Target, mycothiol acetyltransferase from Actinomycetes: MSADLTFRQPHENDHARVLAALGPWWGGLKGEAGAKERALLVPRLYFQHFTTTSRLAERPDGTLAAFLIGFVSQTDPDTAYIHFVGVDPELHGQGIGRSLYEWFFGQVRGSGVRRVKCITSPQNTASRAYHARLGFEVSDVLPDYDGPGLDRVAFSRGIAA

Starting minibinder, 63 residues: SNLEERLNVKIKVYKKGGKLYVKLAFKDKEEDEEIKLTVKADDEEQAKEIIKQFMDFVKNYDD

Modelled complex:
Amino acid sequence: MSADLTFRQPHENDHARVLAALGPWWGGLKGEAGAKERALLVPRLYFQHFTTTSRLAERPDGTLAAFLIGFVSQTDPDTAYIHFVGVDPELHGQGIGRSLYEWFFGQVRGSGVRRVKCITSPQNTASRAYHARLGFEVSDVLPDYDGPGLDRVAFSRGIAA
Amino acid sequence: SNLEERLNVKIKVYKKGGKLYVKLAFKDKEEDEEIKLTVKADDEEQAKEIIKQFMDFVKNYDD
């Protein structure tokens, strides 16, 4: 079943397909306003300028199954960053998320990257637990990280051999 | 499923200092792995969502 997916680099036109998933893949969390908030985290520029370090997965019928958006830090070239990851809930439990992360580690390792970082909200307990299981160090809650009341938890993992 | 028997999950919702908290603990008996989280919730609805997300992780643990 999971072996039927095709993984590829995103093109600019894939932006609309990812946006369409931001409501239903999050179970309609916070309704239309929540979908719009998530969309603000995934502007079109990621599908224009960061595609070589990003990945999509598609079903045989061409429907979107999963995606990862990431890049190498311009200010710290030893570090890469995973910005946003999504997997269709119907496909959870099949190792698709892990395969995207493992692809990303391999993709950026060739650029001299030694560490991968990402963040989530403190209330996203699935993400916090999942990243711990993937071998990331998980920070304490970082208050006001993205502005007043916008706390985050940071993840960091070594990937160098 | 067999994951529920392998995995020890504890969840507690409580109030402290007028604030609502969710304490979540997970242990994988086979891997000797443990995860503990204490998360502040704004209200009972958010507490339910926090728990739901954690249980989604447990359900998909082998993912």
């Amino acid at each position: 079943m999971s072996a039927d997916l095709t993984f590829r680099q995103p093109h600019e036109n894939d932006h609309a397909r990812v946006l369409a998933a931001l409501g239903p893949w999050w179970g309609g969390l916070k309704g239309e306003a929540g979908a719009k908030e998530r969309a603000l985290l995934v502007p079109r520029l990621y599908f224009q300028h960061f595609t070589t370090t990003s990945r999509l997965a598609e079903r045989p019928d061409g429907t979107l199954a999963a995606f990862l958006i990431g890049f190498v830090s311009q200010t710290d070239p030893d570090t890469a960053y995973i910005h946003f990851v999504g997997v269709d809930p119907e496909l959870h439990g099949q190792g698709i998320g892990r395969s995207l992360y493992e692809w990303f580690f391999g993709q950026v390792r060739g650029s001299g990257v030694r560490r991968v970082k990402c963040i989530t909200s403190p209330q996203n307990t699935a993400s916090r637990a999942y990243h711990a299981r993937l071998g990331f160090e998980v920070s304490d809650v970082l208050p006001d990280y993205d502005g007043p009341g916008l706390d985050r938890v940071a993840f960091s993992r070594g990937i160098a051999a | 499923s067999n994951l529920e028997e392998r995995l020890n999950v504890k969840i507690k919702v409580y109030k402290k200092g007028g604030k609502l908290y969710v304490k979540l603990a997970f242990k994988d008996k086979e891997e000797d792995e443990e995860i503990k989280l204490t998360v502040k919730a704004d209200d009972e609805e958010q507490a339910k969502e926090i728990i739901k997300q954690f249980m989604d992780f447990v359900k998909n643990y082998d993912d």

The site comprises two stretches of the target. One runs from the loop P122 to N124 into a helix bearing T125, A126, R128, A129, Y130 and R133. The other is the loop H92 to G95 and the start of the helix that follows it. The binder meets them mainly with its third strand, its helix and its C-terminal tail. All structures and binding changes described here are computed predictions, not experimental observations.

## Design 1: N60L and Y61W

Binder N60 rests against target H92 and G93, while binder Y61 packs against target R133 and hydrogen-bonds to it. With N60L and Y61W, predicted binding deteriorates relative to the starting design. No reliable pose emerges, so the new contacts are unknown. Losing the amide and the hydroxyl may leave this polar patch poorly matched, but the two effects cannot be separated.

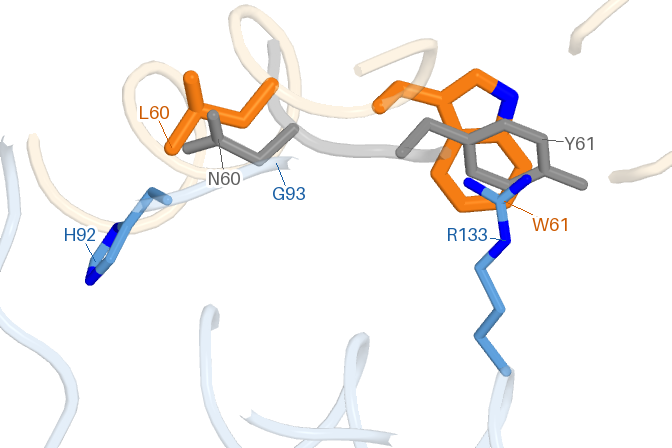
Y61W and N60L beside target H92, G93 and R133, with old side chains in gray, new ones in orange and target residues in blue. Each close-up shows one of several predicted models, with close polar atoms joined by dashes; the description keeps to bonds found in a majority of the models.

## Design 2: L37S, V39F, F57I and N60T

Binder L37 lies against target T125 and R128, V39 against Q123, F57 across A126, A129, Y130 and R133, and N60 against the H92 loop. Carrying all four swaps, the binder is predicted to bind worse than the starting design. Its placement is uncertain. Serine and isoleucine plausibly supply too little nonpolar surface to the target helix, and phenylalanine may crowd target Q123.

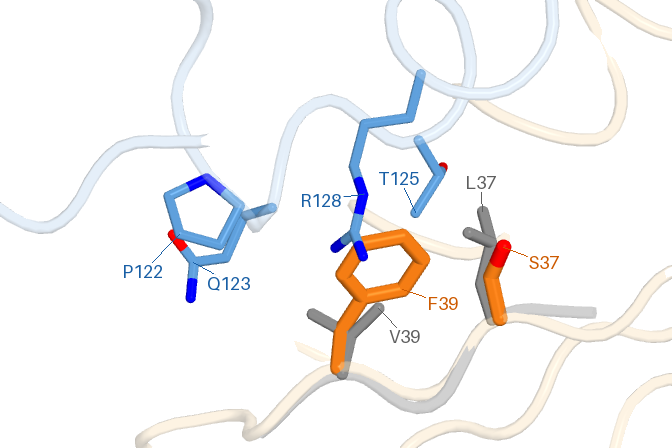
V39F and L37S, laid onto the earlier design's pose, near target Q123, T125 and R128.

## Design 3: E33T and I35V

Binder E33 forms a salt bridge with target R133, and binder I35 packs against target A129. Together, E33T and I35V are neutral for predicted binding. T33 makes no lasting contact, and V35 only grazes target A129 and A132. Binder E31 now pairs with R133, which may compensate for the lost bridge.

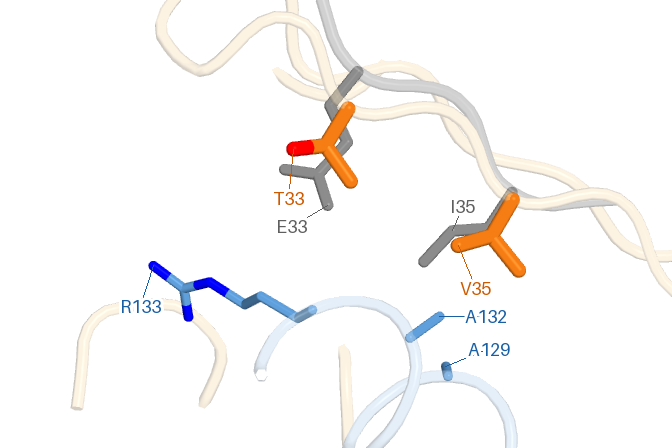
I35V and E33T beside target A129, A132 and R133.

## Design 4: I35M, L37F, V39M and I50T

Binder I35, L37 and V39 line the third strand, facing target A129, T125, R128 and Q123. Binder I50 packs against Q123 and has a backbone hydrogen bond with T125. For this four-swap variant, the computed affinity declines. The model cannot place it with confidence. Longer or bulkier strand residues, combined with a polar threonine, may spoil a close nonpolar fit.

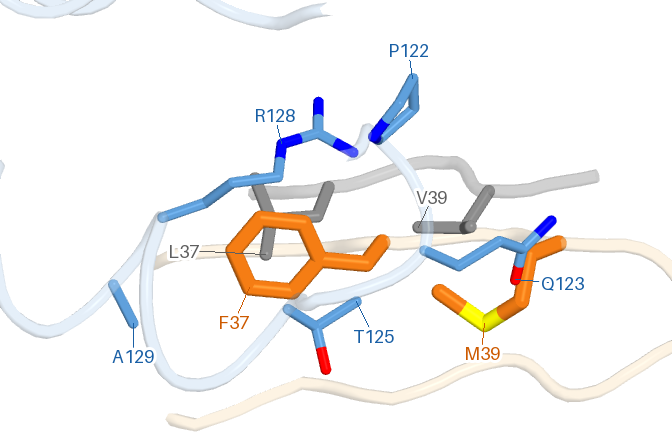
L37F and V39M near target Q123, T125, R128 and A129.

## Design 5: K19E, D42K, E49D and D56S

Of these four binder residues, only E49 has a steady contact, against target L29. Relative to the starting design, predicted binding improves, and this becomes the best design so far, with all four swaps carried forward. The shorter D49 just brushes L29, and the other three still make no lasting contact. The contacts do not explain the gain, which might arise from charge distribution or the binder's own fold.

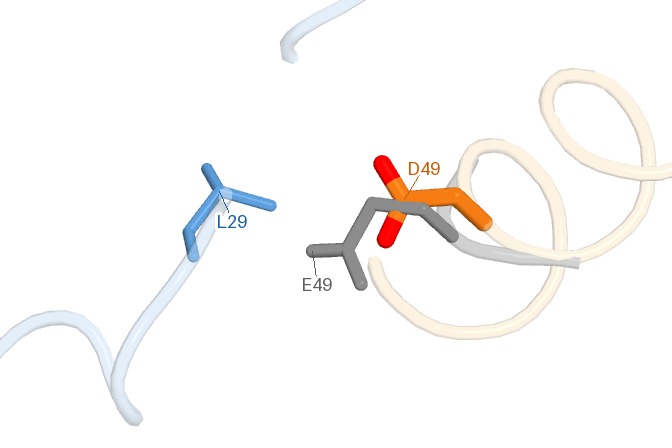
E49D beside target L29.

## Design 6: E33Q, F54L, Y61E and D63N

Binder E33 and Y61 engage target R133, and binder F54 covers target T125 and A129. Binder D63 hydrogen-bonds to the backbone of target G93, Q94 and G95. Carrying these swaps, the binder is expected to bind far worse than the best design so far. No dependable pose is found. Possible causes include losing the ring against R133 and losing a carboxylate, which suits the backbone NH groups at the start of a helix.

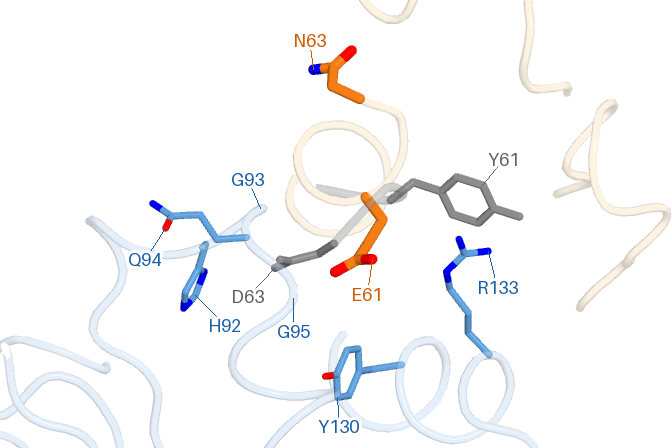
D63N and Y61E, laid onto the earlier design's pose, near target G93, Q94, G95 and R133.

## Design 7: E33K and T38I

Binder E33 pairs with target R133, whereas binder T38 only skims target R128. The combination of E33K and T38I is neutral in the prediction and is not kept. K33 has no steady partner, and I38 remains marginal. Binder R6 sits near the like-charged R133, and binder Q46 loses contact with target Q123. The salt bridge appears dispensable, perhaps because exposed ion pairs gain little over solvation by water.

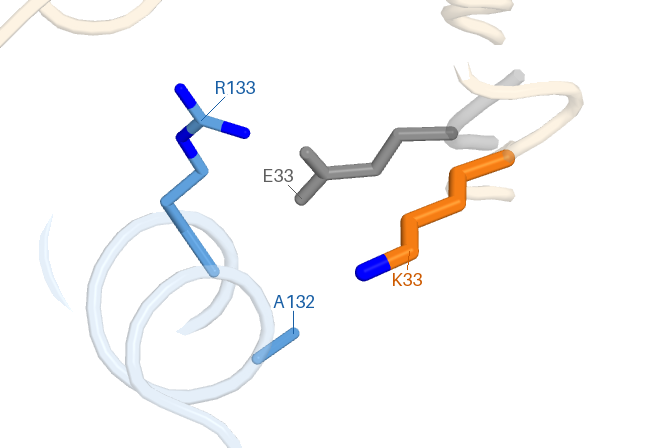
E33K beside target A132 and R133.

## Design 8: E31Q, E33Q, I50N and N60H

Binder E31 has no steady contact and E33 bridges to target R133. Binder I50 meets target Q123 and T125, and N60 touches target H92. For this variant, the predicted affinity declines sharply. The pose is unresolved. A polar asparagine may suit the packed position 50 poorly, and neutralizing both glutamates also removes the stand-in for E33 seen in design 3.

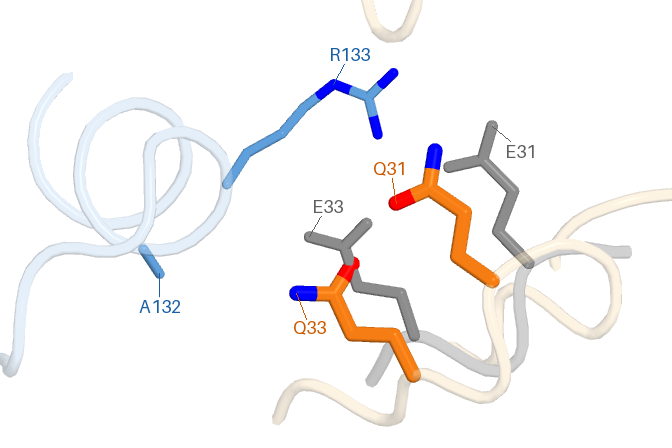
E33Q and E31Q, laid onto the earlier design's pose, near target A132 and R133.

## Design 9: V39W and D49W

Binder V39 packs against target Q123, while binder D49 lightly touches target L29. With tryptophan at both positions, modelled binding deteriorates greatly. No trustworthy pose results. An indole may be too large for the space beside Q123, in keeping with the losses that accompanied phenylalanine and methionine at position 39, although D49W could also be responsible.

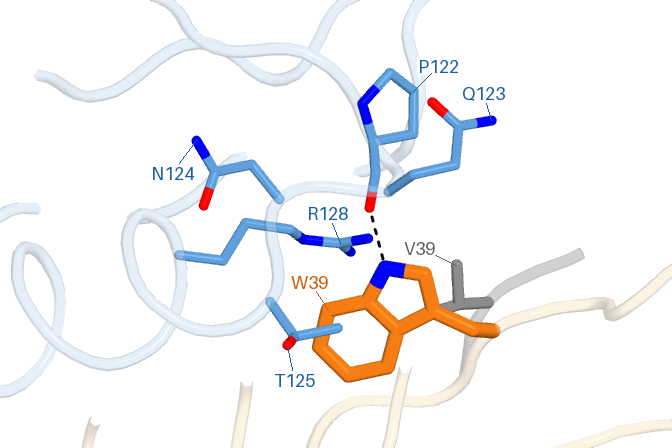
V39W near target P122, Q123, N124 and T125.

## Design 10: E33K and I50F

Binder E33 supplies the bridge to target R133, and binder I50 sits at target Q123 and T125. Carrying E33K and I50F, the binder is predicted to bind much like the best design so far, which stands. K33 again lacks a partner, while F50 packs against both Q123 and T125 and keeps the backbone bond.

Nearby contacts shift. Binder I35 reaches target R133 and T38 gains a backbone bond with target R128, but binder K40 and Q46 release Q123, and F54 stops packing against T125. Position 50 seems to accept a larger nonpolar group, with gains and losses roughly cancelling.

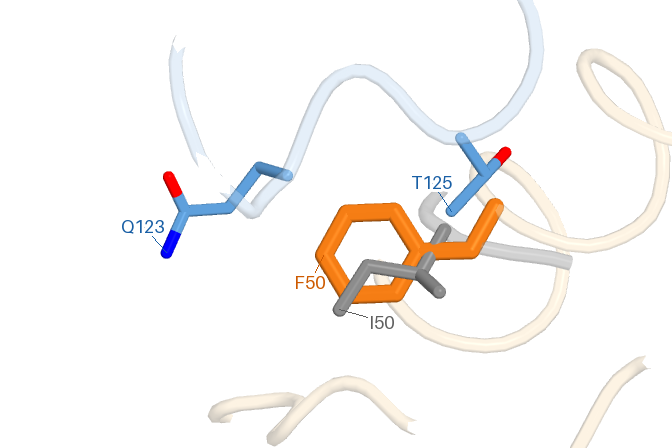
I50F beside target Q123 and T125.

## Design 11: Q53M and Y61W

Binder Q53 hydrogen-bonds to the backbone of target Q123 and packs against N124, while binder Y61 packs and hydrogen-bonds at target R133. Together, Q53M and Y61W are unfavorable for predicted binding. M53 still touches N124 but loses the hydrogen bond. W61 keeps the packing and the backbone bond but loses the side-chain bond. These polar interactions probably matter, since packing survives at both positions, though their separate shares are unknown.

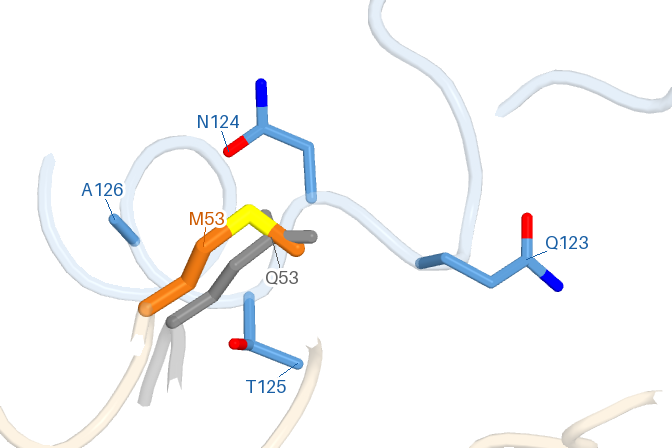
Q53M beside target Q123, N124, T125 and A126.

## Design 12: V39A, K40N, D49N and N60L

Binder V39 packs against target Q123, and binder K40 has a backbone hydrogen bond with it. Binder D49 grazes target L29, and N60 touches target H92. For this variant, the computed affinity falls steeply. The model settles on no clear pose. Alanine may leave a gap beside Q123, suggesting that position 39 needs an intermediate size, but N60L also featured in an earlier loss.

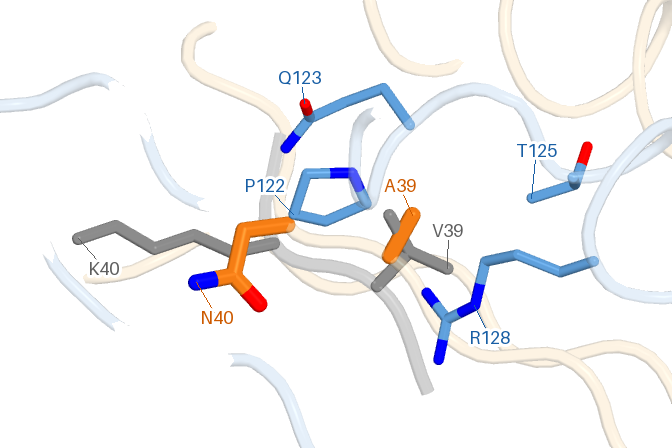
V39A and K40N, laid onto the earlier design's pose, near target P122, Q123 and T125.

## Design 13: E31I and F57I

Binder E31 makes no steady contact, whereas binder F57 spans target A129, Y130 and R133. Relative to the best design so far, predicted binding deteriorates severely. The new contacts cannot be read reliably. F57I is the likelier cause, as it also appeared in design 2: a branched side chain probably cannot cover the helix face as a flat ring does.

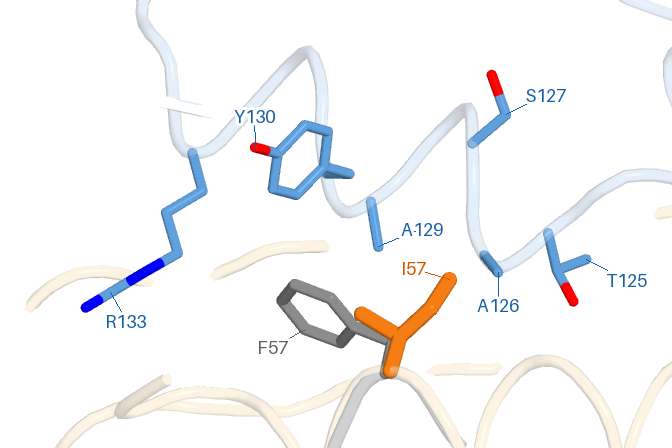
F57I, laid onto the earlier design's pose, near target A126, A129, Y130 and R133.

## Design 14: E33I and F54L

Binder E33 pairs with target R133, and binder F54 packs against target T125 and A129, with a backbone bond to T125. Carrying E33I and F54L, the binder is expected to bind about as well as the best design so far, and neither swap is kept. I33 just brushes R133, and L54 retains only the packing against T125.

Binder L24 and L37 lose T125 and I35 moves from A129 to R133, while V39 gains T125 and Q53 bonds to the backbone of target A126. This repacking may be what accommodates leucine, and it suggests that F54L alone does not explain design 6.

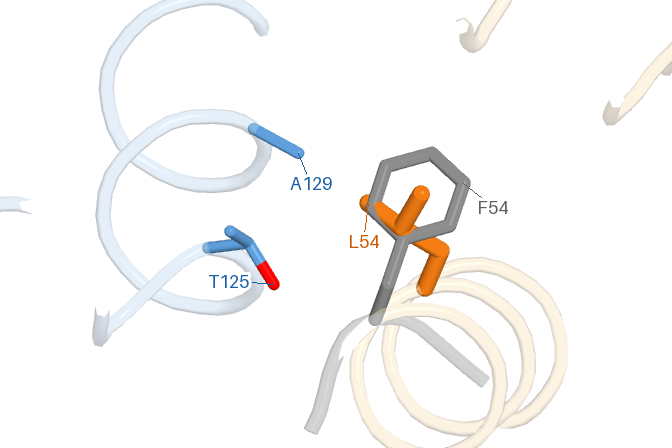
F54L beside target T125 and A129.

## Design 15: F26V and T38I

Binder F26, on the second strand, has no steady target contact, and binder T38 only skims target R128. Together, F26V and T38I are strongly favorable for predicted binding, and both are carried forward into the new best design so far. V26 still has no lasting contact and I38 remains marginal. Binder I35 gains packing against target R133, and binder R6 lies near that same positive charge.

These contacts do not account for so large a gain. Both new residues are β-branched and suit strands, so they may help the sheet present its binding face. T38I brought no gain alongside E33K, which points toward F26V, but neither is tested alone.

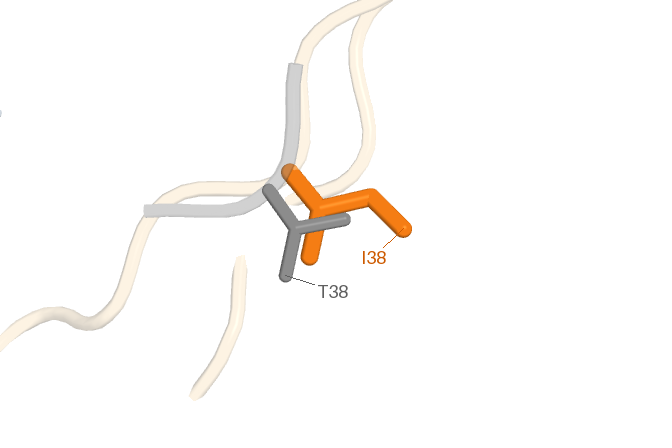
T38I, with no target residue close enough to be drawn.

## Design 16: R6K, E33K, K40R and D63E

Binder R6 and E33 lie near target R133, and binder K40 has its backbone bond with target Q123. Binder D63 packs against target G93 and hydrogen-bonds to the backbone of G93 and G95. For this variant, the predicted affinity holds steady, and the swaps are not kept. K6 remains near R133, K33 has no partner, and R40 preserves the backbone bond. E63 touches G93 but loses the hydrogen bonds, so these appear dispensable here.

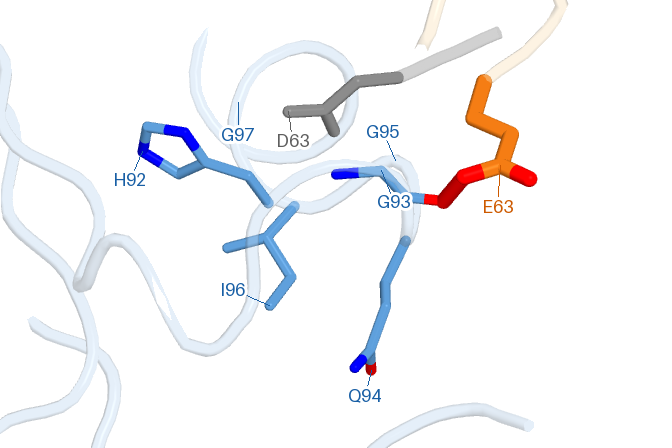
D63E beside target H92, G93, Q94, G95 and I96.

## What the target wants

The best overall is design 15, predicted to bind far better than the start, with a confidently modelled interface. It carries K19E, F26V, T38I, D42K, E49D and D56S.

Final sequence: SNLEERLNVKIKVYKKGGELYVKLAVKDKEEDEEIKLIVKAKDEEQAKDIIKQFMSFVKNYDD

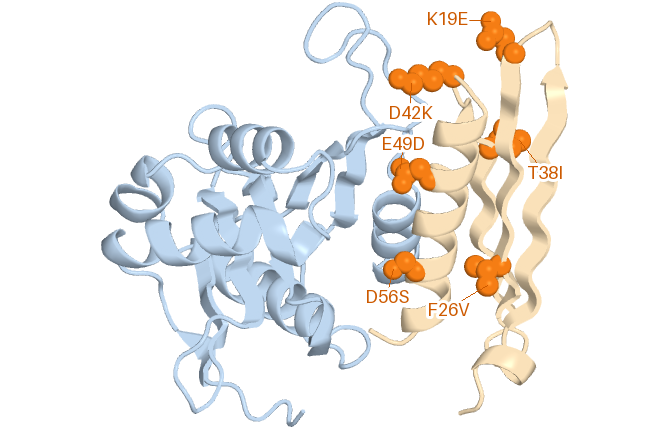
The whole final complex, with the target in pale blue, the binder in pale orange and side chains that differ from the start as orange spheres.

The predictions favor keeping the central contacts while varying residues around them, since all retained swaps lie at or beyond the edge of the interface. Most positions changed only in combination, so individual preferences remain inferences.

Target Q123 to A129 appears to want a fitted nonpolar surface from binder L24, I35, L37, V39, I50 and F54. Valine at 35, phenylalanine at 50 and leucine at 54 are tolerated. Binder F57 is best kept aromatic against target A129, Y130 and R133. The favored polar contacts are binder Q53 to the target backbone around Q123 and Y61 at R133, with N60 and an acidic residue at 63 beside the H92 loop. Binder E33 and D62 both pair with R133 in the final model, but position 33 accepts varied chemistry.

The predictions argue against bulky or very small residues at binder position 39, polar residues at 37 and 50, losing the ring at 57, and trading the polar side chains at 53, 60 and 61 for more hydrophobic ones.